# Design review: a minibinder for Lon protease

The target is the ATP-dependent Lon protease from Verrucomicrobiota, possibly a single domain of it.

Target sequence: MIVLDECYHFPGCFLPLFIFEDRYRRMLDHALRTDRMFCVGVSDGHDGVLPVVTAGLIRASVKNPDGTSQVMLYGVCRVRITGWEQLTPFRIAQVEPVLTQPAPIKTLRELKAQALELLPPPTDDSCASMMQLRTDLEDMDEPESVCDILAFHFVHNKSALRRLLEECCPRRRYEMLICELEKAQGC

Starting binder: MKEKLEELIKELGEELKEEDLEYIEIPIFEFVLYALQQQFEKNDYSDEEFEKLKKQLKKIFKLFVKIFKSPEAENSFILIEIDKDGKITFYIIR

This is the structural model for those sequences.
Amino acid sequence: MIVLDECYHFPGCFLPLFIFEDRYRRMLDHALRTDRMFCVGVSDGHDGVLPVVTAGLIRASVKNPDGTSQVMLYGVCRVRITGWEQLTPFRIAQVEPVLTQPAPIKTLRELKAQALELLPPPTDDSCASMMQLRTDLEDMDEPESVCDILAFHFVHNKSALRRLLEECCPRRRYEMLICELEKAQGC
Amino acid sequence: MKEKLEELIKELGEELKEEDLEYIEIPIFEFVLYALQQQFEKNDYSDEEFEKLKKQLKKIFKLFVKIFKSPEAENSFILIEIDKDGKITFYIIR
Repeated sequence: MIVLDECYHFPGCFLPLFIFEDRYRRMLDHALRTDRMFCVGVSDGHDGVLPVVTAGLIRASVKNPDGTSQVMLYGVCRVRITGWEQLTPFRIAQVEPVLTQPAPIKTLRELKAQALELLPPPTDDSCASMMQLRTDLEDMDEPESVCDILAFHFVHNKSALRRLLEECCPRRRYEMLICELEKAQGC
Repeated sequence: MKEKLEELIKELGEELKEEDLEYIEIPIFEFVLYALQQQFEKNDYSDEEFEKLKKQLKKIFKLFVKIFKSPEAENSFILIEIDKDGKITFYIIR
């Protein structure tokens, strides 16, 4: 696990990371030799880590001549930290799956449509991945995944991101997302 | 030189848009392009070094497109190593 301040990774999302610290280079080498997984934990403001994180899967790694790496981490699912196998040189967490509360699919599809209407228009500098993302989001059958992707890309308030990551009810998560997207339009 | 590199990266990005690639594949290609650009912006290039870079990048991207369109790609992961001379070694690992 790499521990950062106010960096929230969500399921279904790609998080680019620069790995330069020796302990995290060792974490990366360990992950690459085993299951290619690590989490991005968020500091709790004390000596601990927030209890809900996204399990990350390495999809690409570029190792530079100086031994640093750039990593593309894909969010697989939410997990809850239940304990620690190791704290040094890098953290290894014991985790359990976070169960999503059920919600009516029709309600989630309506909330998805509302959220998509609130998105800012694409800029002239939009990269290929962002243009394809907007197309793919409209066609996705799984509205929960769309909520997490929109939160990751379009919500900038850090306390809102924390609440969105921790919320297990997809209806409430969408309502929180829509509230944040409406605030962005009001600027 | 910087302008030539930016033009090449833009050209390769346009080739990605012409391929029928999914949301997952496109971010991986763009990430690799960005990481390579950042590494090579730190170095002075001779004309010979730039042509070698250009050949390597085009070869890597054609290989990415071919692999990620195959049924074998779902669990694939990309490892790239750049040595001190700017030589790029590319691995696809399942």

Every structure and binding outcome here is computed, and none has been measured.

## The binding helix and the paired strand

Round 1 makes I24V+F31M+F68L in the starting design, the first parent. Binder Ile24 rests on target Phe14, binder Phe31 covers target Pro16, Ala60, Gln70, Val71 and Met72, and binder Phe68 grazes target Arg59. I'd call the set neutral for predicted binding, so the parent stays. Methionine keeps that patch except target Pro16, and valine still reaches target Phe14, which may explain the tolerance.

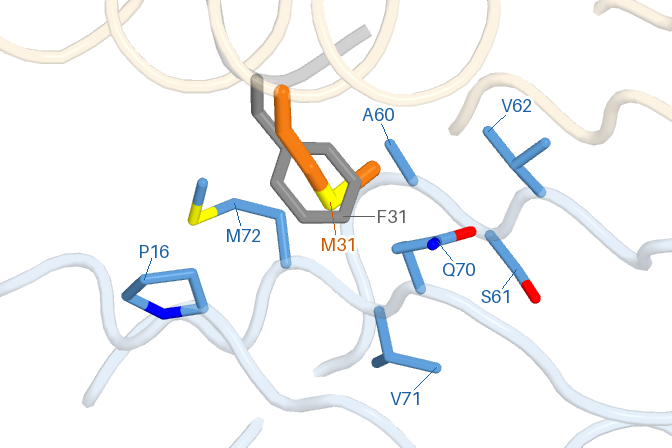
F31M near target Pro16, Ala60 and Met72, with the old side chain gray, the new one orange and target residues blue. The close-ups each come from a single predicted structure, whose polar contacts are dashed; a bond that most other predictions lack is treated as absent in the text.

Round 2 tries E18K+P27E+S76A. Binder Pro27, in the binding helix, touches target Phe14 and Ser129; binder Ser76 hydrogen-bonds through its backbone to target Arg59; binder Glu18 has no lasting contact. With these substitutions predicted affinity rises, and all are carried forward. The new glutamate hydrogen-bonds to target Ser129, and removing proline may also steady the helix, though neither effect is isolated.

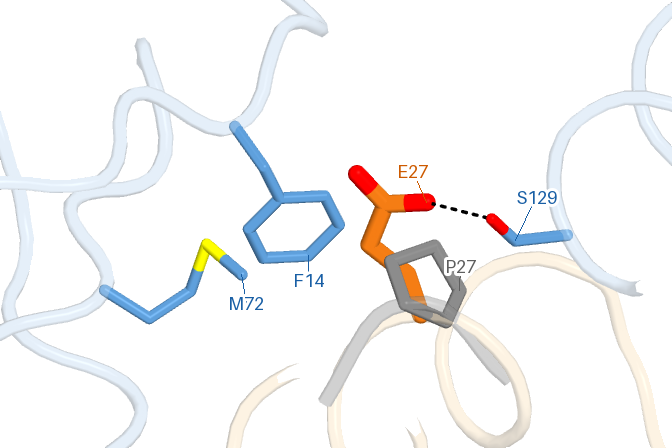
P27E beside target Phe14, Met72 and Ser129.

Round 3, I78Y+I80Y, alters the binder strand whose backbone pairs with target Arg59, Ser61 and Lys63. Its isoleucines lie against target Ala60 and Val62. Predicted affinity is far lower than the parent's, and no reliable complex emerges. The rings may be too bulky to let the strands pair.

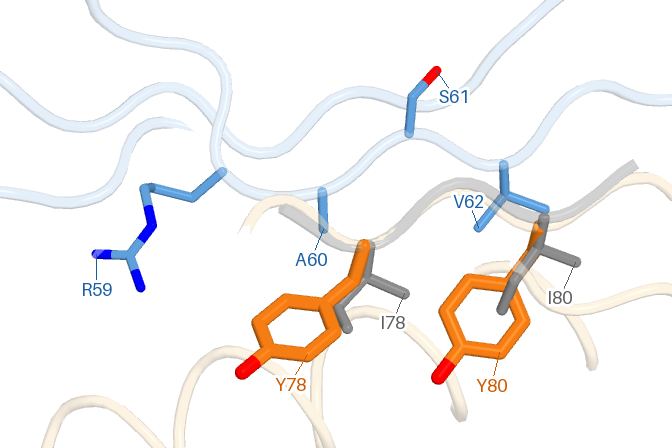
I78Y+I80Y along target Arg59 to Val62.

Round 4 combines I28V+Q39R+E74G. Binder Ile28 contacts target Phe14 and Arg59, binder Gln39 meets target Pro65, and binder Glu74 makes a backbone hydrogen bond to target Arg59. I'd call this a loser for predicted binding. Valine no longer reaches target Arg59, glycine loses the backbone bond, and binder Glu27 loses its bond to target Ser129. Any of these could contribute.

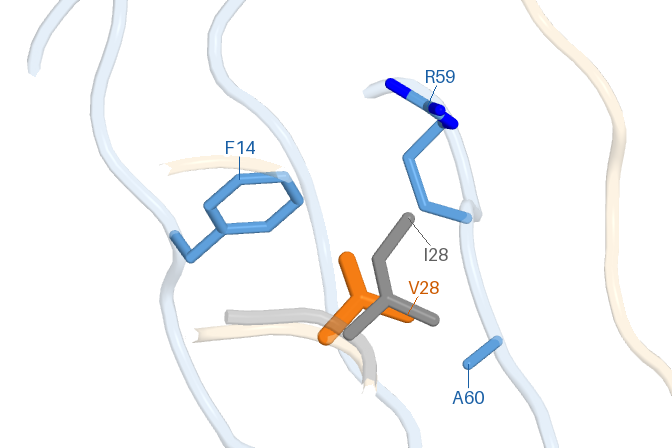
I28V beside target Phe14, Arg59 and Ala60.

Round 5 introduces Y23S+A73S+I80V. Binder Tyr23 lies on target Phe14, Ser129 and Leu133, binder Ala73 skims target Arg59, and binder Ile80 sits on target Val62. The changes raise modelled affinity, making this the parent. Valine preserves the strand pairing, and binder Val32 now also meets target Val62, while the serine at binder position 23 gives up the tyrosine's packing. Smaller side chains may let the binder settle better, but the contacts give no clear explanation.

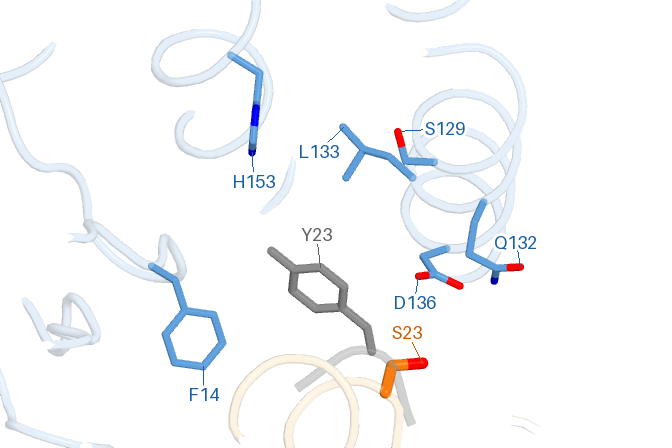
Y23S near target Phe14, Ser129, Leu133 and Asp136.

## Side chains along the strand

Round 6 makes F77Y+V80M. Binder Phe77 nestles among target Leu32, Arg36, Ile58 and Arg59, and binder Val80 touches target Val62. Against the parent, computed affinity is much lower. Tyrosine loses target Leu32 and Ile58, suggesting that its hydroxyl suits this hydrophobic spot poorly. Methionine keeps valine's contacts but lacks the beta branching that favors a strand.

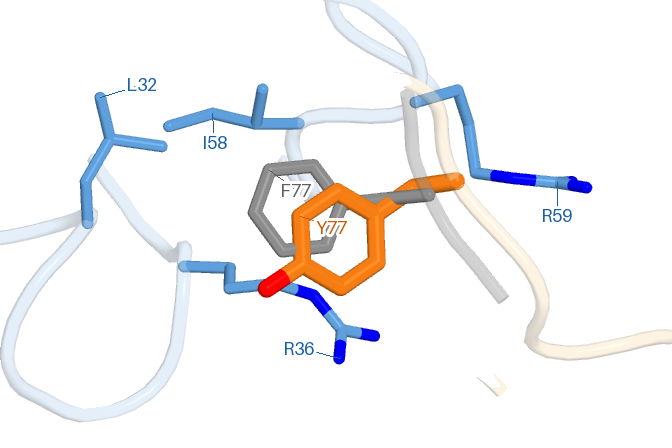
F77Y among target Leu32, Arg36, Ile58 and Arg59.

Round 7 tests I28V+Y34K+V80Q. Binder Ile28 spans target Phe14 and Arg59, binder Tyr34 brushes target Gln70, and binder Val80 meets target Val62. I'd call it a heavy loser for predicted binding. The binder cannot be placed with confidence, so its contacts are unknown. A polar glutamine against the target's valine is one plausible cost, and a shorter side chain at binder position 28 another.

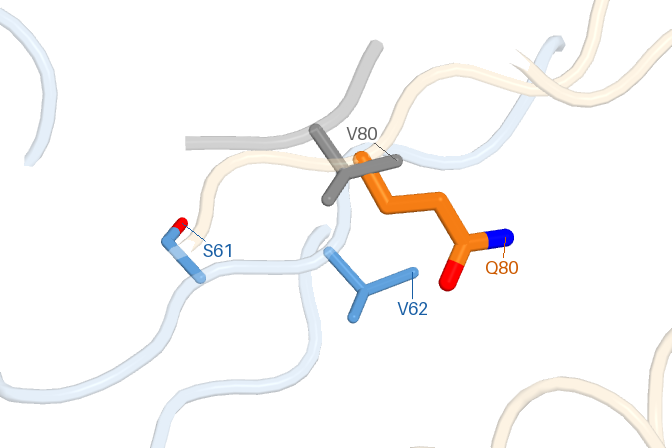
V80Q beside target Ser61 and Val62.

Round 8 brings S23T+F77I+D83P. Binder Phe77 occupies the site by target Leu32, while binder Ser23 and Asp83 only graze target Asp136 and Pro65, respectively. So modified, the binder falls in predicted affinity. Threonine gains a hydrogen bond to target Asp136, but isoleucine misses target Leu32, as tyrosine did. That lost contact may matter, and proline could also strain the strand.

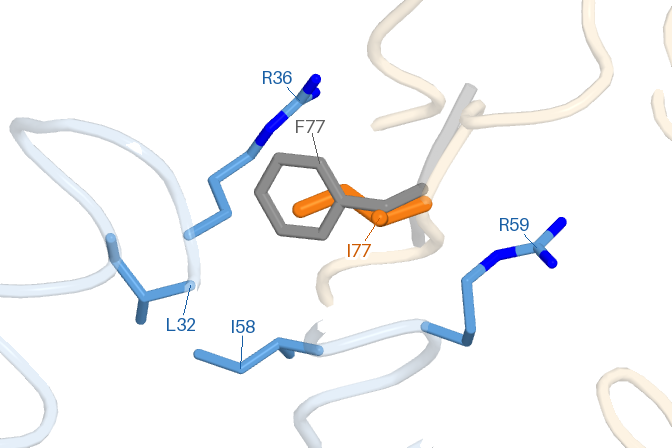
F77I among target Leu32, Arg36, Ile58 and Arg59.

## Around target Phe14 and Pro65

Round 9 applies I24R+E48K. Binder Ile24 leans on target Phe14, and binder Glu48, in another helix, makes no steady contact. This variant's predicted affinity is higher, and it becomes the parent. Arginine keeps the contact with target Phe14 and hydrogen-bonds to target Tyr74, probably because it combines a long nonpolar stem with a polar tip. Bonds also appear from binder Ser23 to target Asp136 and from the binder's Asn75 backbone to target Arg36. A contribution from E48K cannot be excluded.

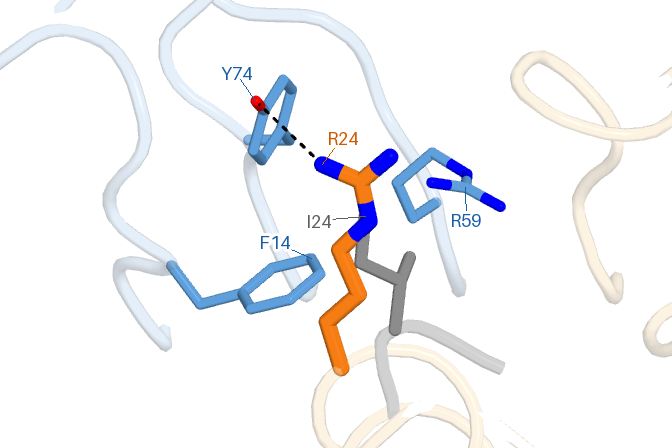
I24R beside target Phe14, Arg59 and Tyr74.

Round 10 makes I28A+E81A+I93V. Binder Ile28 bridges target Phe14 and Arg59, whereas binder Glu81 and Ile93 hardly reach target Lys63 and Arg36, respectively. I'd call this a loser by a wide margin in predicted binding. No dependable structure results, but alanine presumably leaves a gap where isoleucine sat.

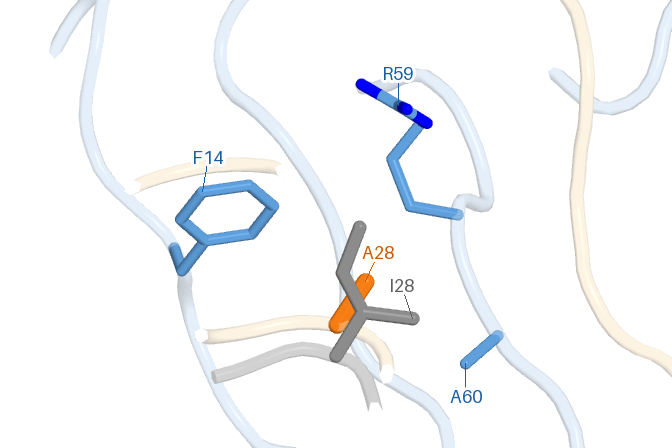
I28A beside target Phe14, Arg59 and Ala60.

Round 11, I28L+I82F+D83V, changes that same isoleucine along with the strand's end. Binder Ile82 pairs with the backbone of target Lys63 and touches target Pro65, which binder Asp83 grazes. Expected affinity falls sharply. Leucine trades target Phe14 for Met72, phenylalanine adds target Val62 and Asn64, and binder Phe77 loses target Ile58. The altered shapes may disturb the fit despite the added contacts.

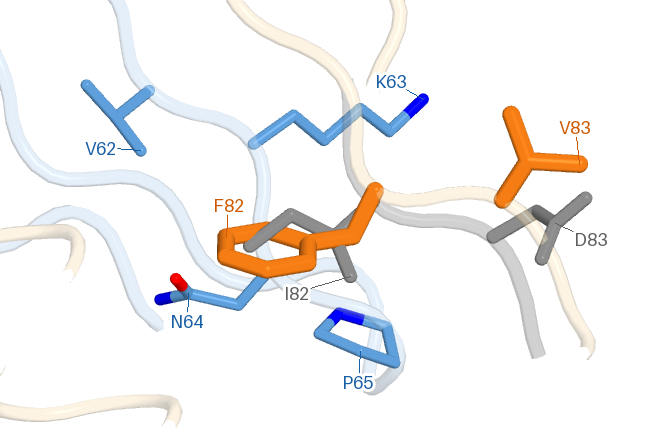
I82F+D83V along target Val62 to Pro65.

## The binder loop and the region of target Tyr74

Round 12 tries R24H+E74D+N75I. Binder Arg24 engages target Phe14 and Tyr74. In the binder's loop, the Glu74 backbone bonds to target Arg59, and Asn75 contacts target Arg36 and Leu57. Modelled affinity is far below the parent's. Histidine keeps target Phe14 but seems too short to bond to target Tyr74. The loop also loses its Glu74 bond and its packing on target Leu57, so the cause may be shared.

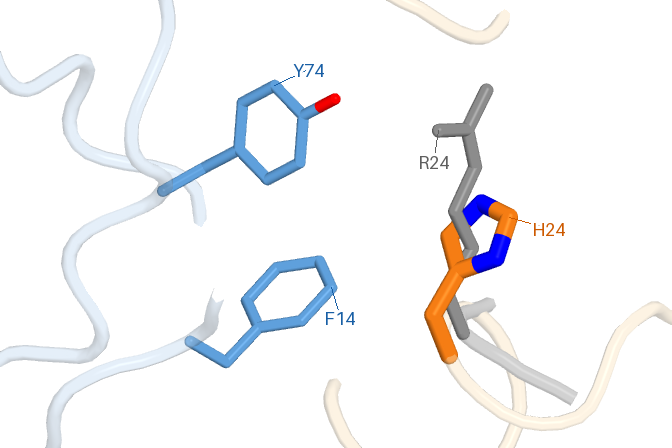
R24H beside target Phe14 and Tyr74.

Round 13 pairs N75K+K84E. Binder Asn75 touches target Leu57 and bonds through its backbone to target Arg36, while binder Lys84 skims target Pro65. I'd call the pair neutral for predicted binding, and the parent stays. The new lysine keeps the backbone bond without resting on target Leu57, suggesting that this packing is dispensable.

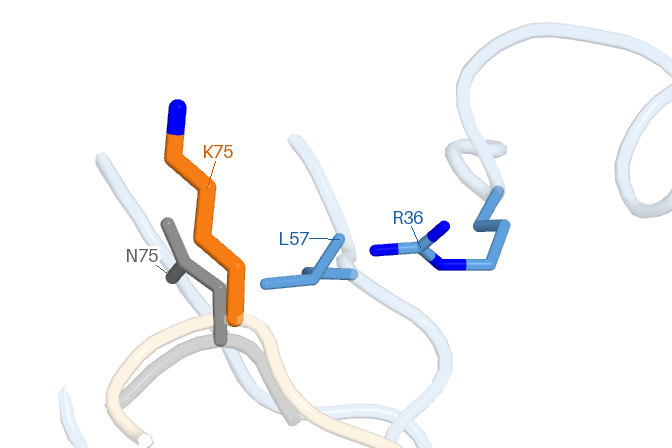
N75K beside target Arg36 and Leu57.

Round 14 combines R24H+N75D+A76G. Binder Arg24 bonds to target Tyr74, and the backbones of binder Asn75 and Ala76 bond to target Arg36 and Arg59, respectively. Through these changes predicted affinity drops steeply. The bonds to target Tyr74 and Arg36 disappear, though glycine keeps its own. Histidine again looks a poor replacement for arginine, and a looser loop may add to the cost.

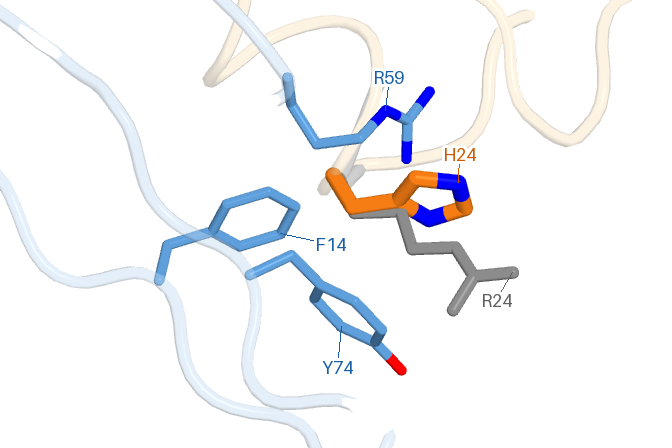
R24H near target Phe14, Arg59 and Tyr74.

Round 15 makes R24L+F68H+E81Q. Binder Arg24 contacts target Phe14 and Tyr74, while binder Phe68 and Glu81 lightly touch target Arg59 and Lys63, respectively. Computed affinity is much lower than the parent's. Leucine retains target Phe14 but cannot hydrogen-bond to target Tyr74, and binder Ser23 loses a bond to target Gln132. The other substituted positions stay peripheral, which points toward arginine's polar tip without proving it.

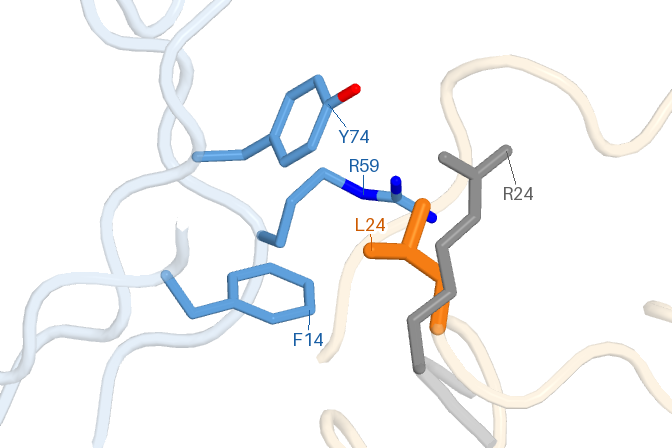
R24L near target Phe14, Arg59 and Tyr74.

## The helix beside target Met72

Round 16 introduces E27L+A76G+L79G. In this parent binder Glu27 only brushes target Phe14 and Met72, binder Ala76 bonds to target Arg59, and binder Leu79 covers target Ser61. I'd call it a loser for predicted binding. The new leucine settles on target Phe14, but the binder shifts and its loop loses the backbone bonds to target Arg36 and Arg59. The glycines probably make the loop and strand too flexible.

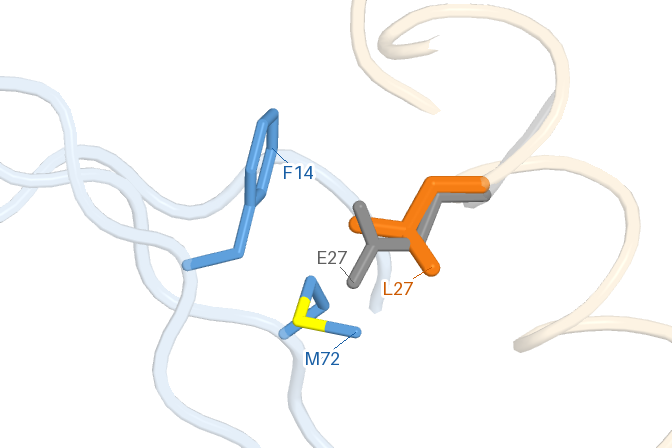
E27L beside target Phe14 and Met72.

Round 17 tests E22S+E27Q+Q38E. Binder Glu22 has no stable contact, binder Glu27 grazes target Phe14 and Met72, and binder Gln38 skims target Gln70. Under these substitutions predicted affinity holds steady, and the parent is kept. The new glutamine rests on target Phe14 while the others remain marginal, suggesting room for polar exchanges at these positions.

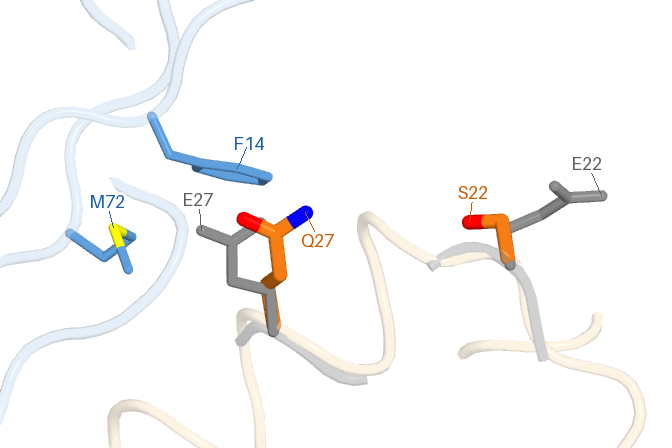
E27Q+E22S with target Phe14 and Met72.

## The whole interface

The best design comes from round 9 and carries E18K+Y23S+I24R+P27E+E48K+A73S+S76A+I80V. It is predicted to bind far better than the start, and its interface is modelled with confidence.

Its sequence: MKEKLEELIKELGEELKKEDLESREIEIFEFVLYALQQQFEKNDYSDKEFEKLKKQLKKIFKLFVKIFKSPESENAFILVEIDKDGKITFYIIR

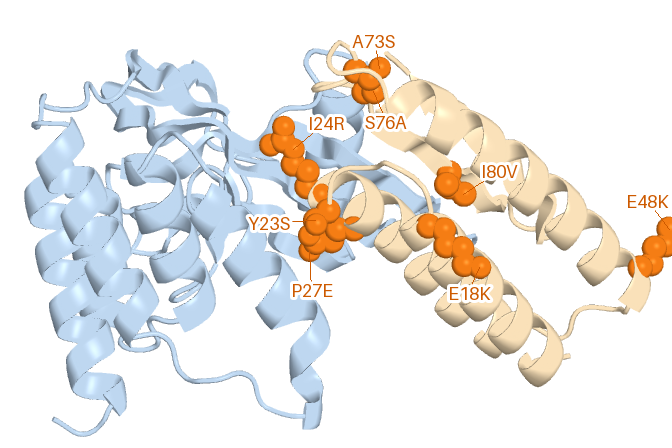
The whole complex, with the target pale blue, the binder pale orange and side chains that differ from the start as orange spheres.

The predictions favor a binder strand that pairs with target Arg59, Ser61 and Lys63, using compact, beta-branched hydrophobic residues at binder positions 78, 80 and 82. Binder position 77 does best with phenylalanine, which reaches target Leu32 and Ile58. The preceding loop offers its backbone to target Arg36 and Arg59.

On the binder's helix, they favor arginine at 24 for target Phe14 and Tyr74, isoleucine at 28 for target Phe14 and Arg59, and a small polar serine at 23 for target Gln132 and Asp136. A large hydrophobic residue at binder position 31 covers the patch around target Ala60 and Met72, with binder Val32 and Ala35 against target Val62.

They disfavor designs with aromatic rings at binder positions 78, 80 or 82, long unbranched side chains at 80, glycine in the loop or strand, or the tested replacements for binder Arg24, Ile28 and Phe77. Because substitutions always come in groups here, each single-position preference remains an inference.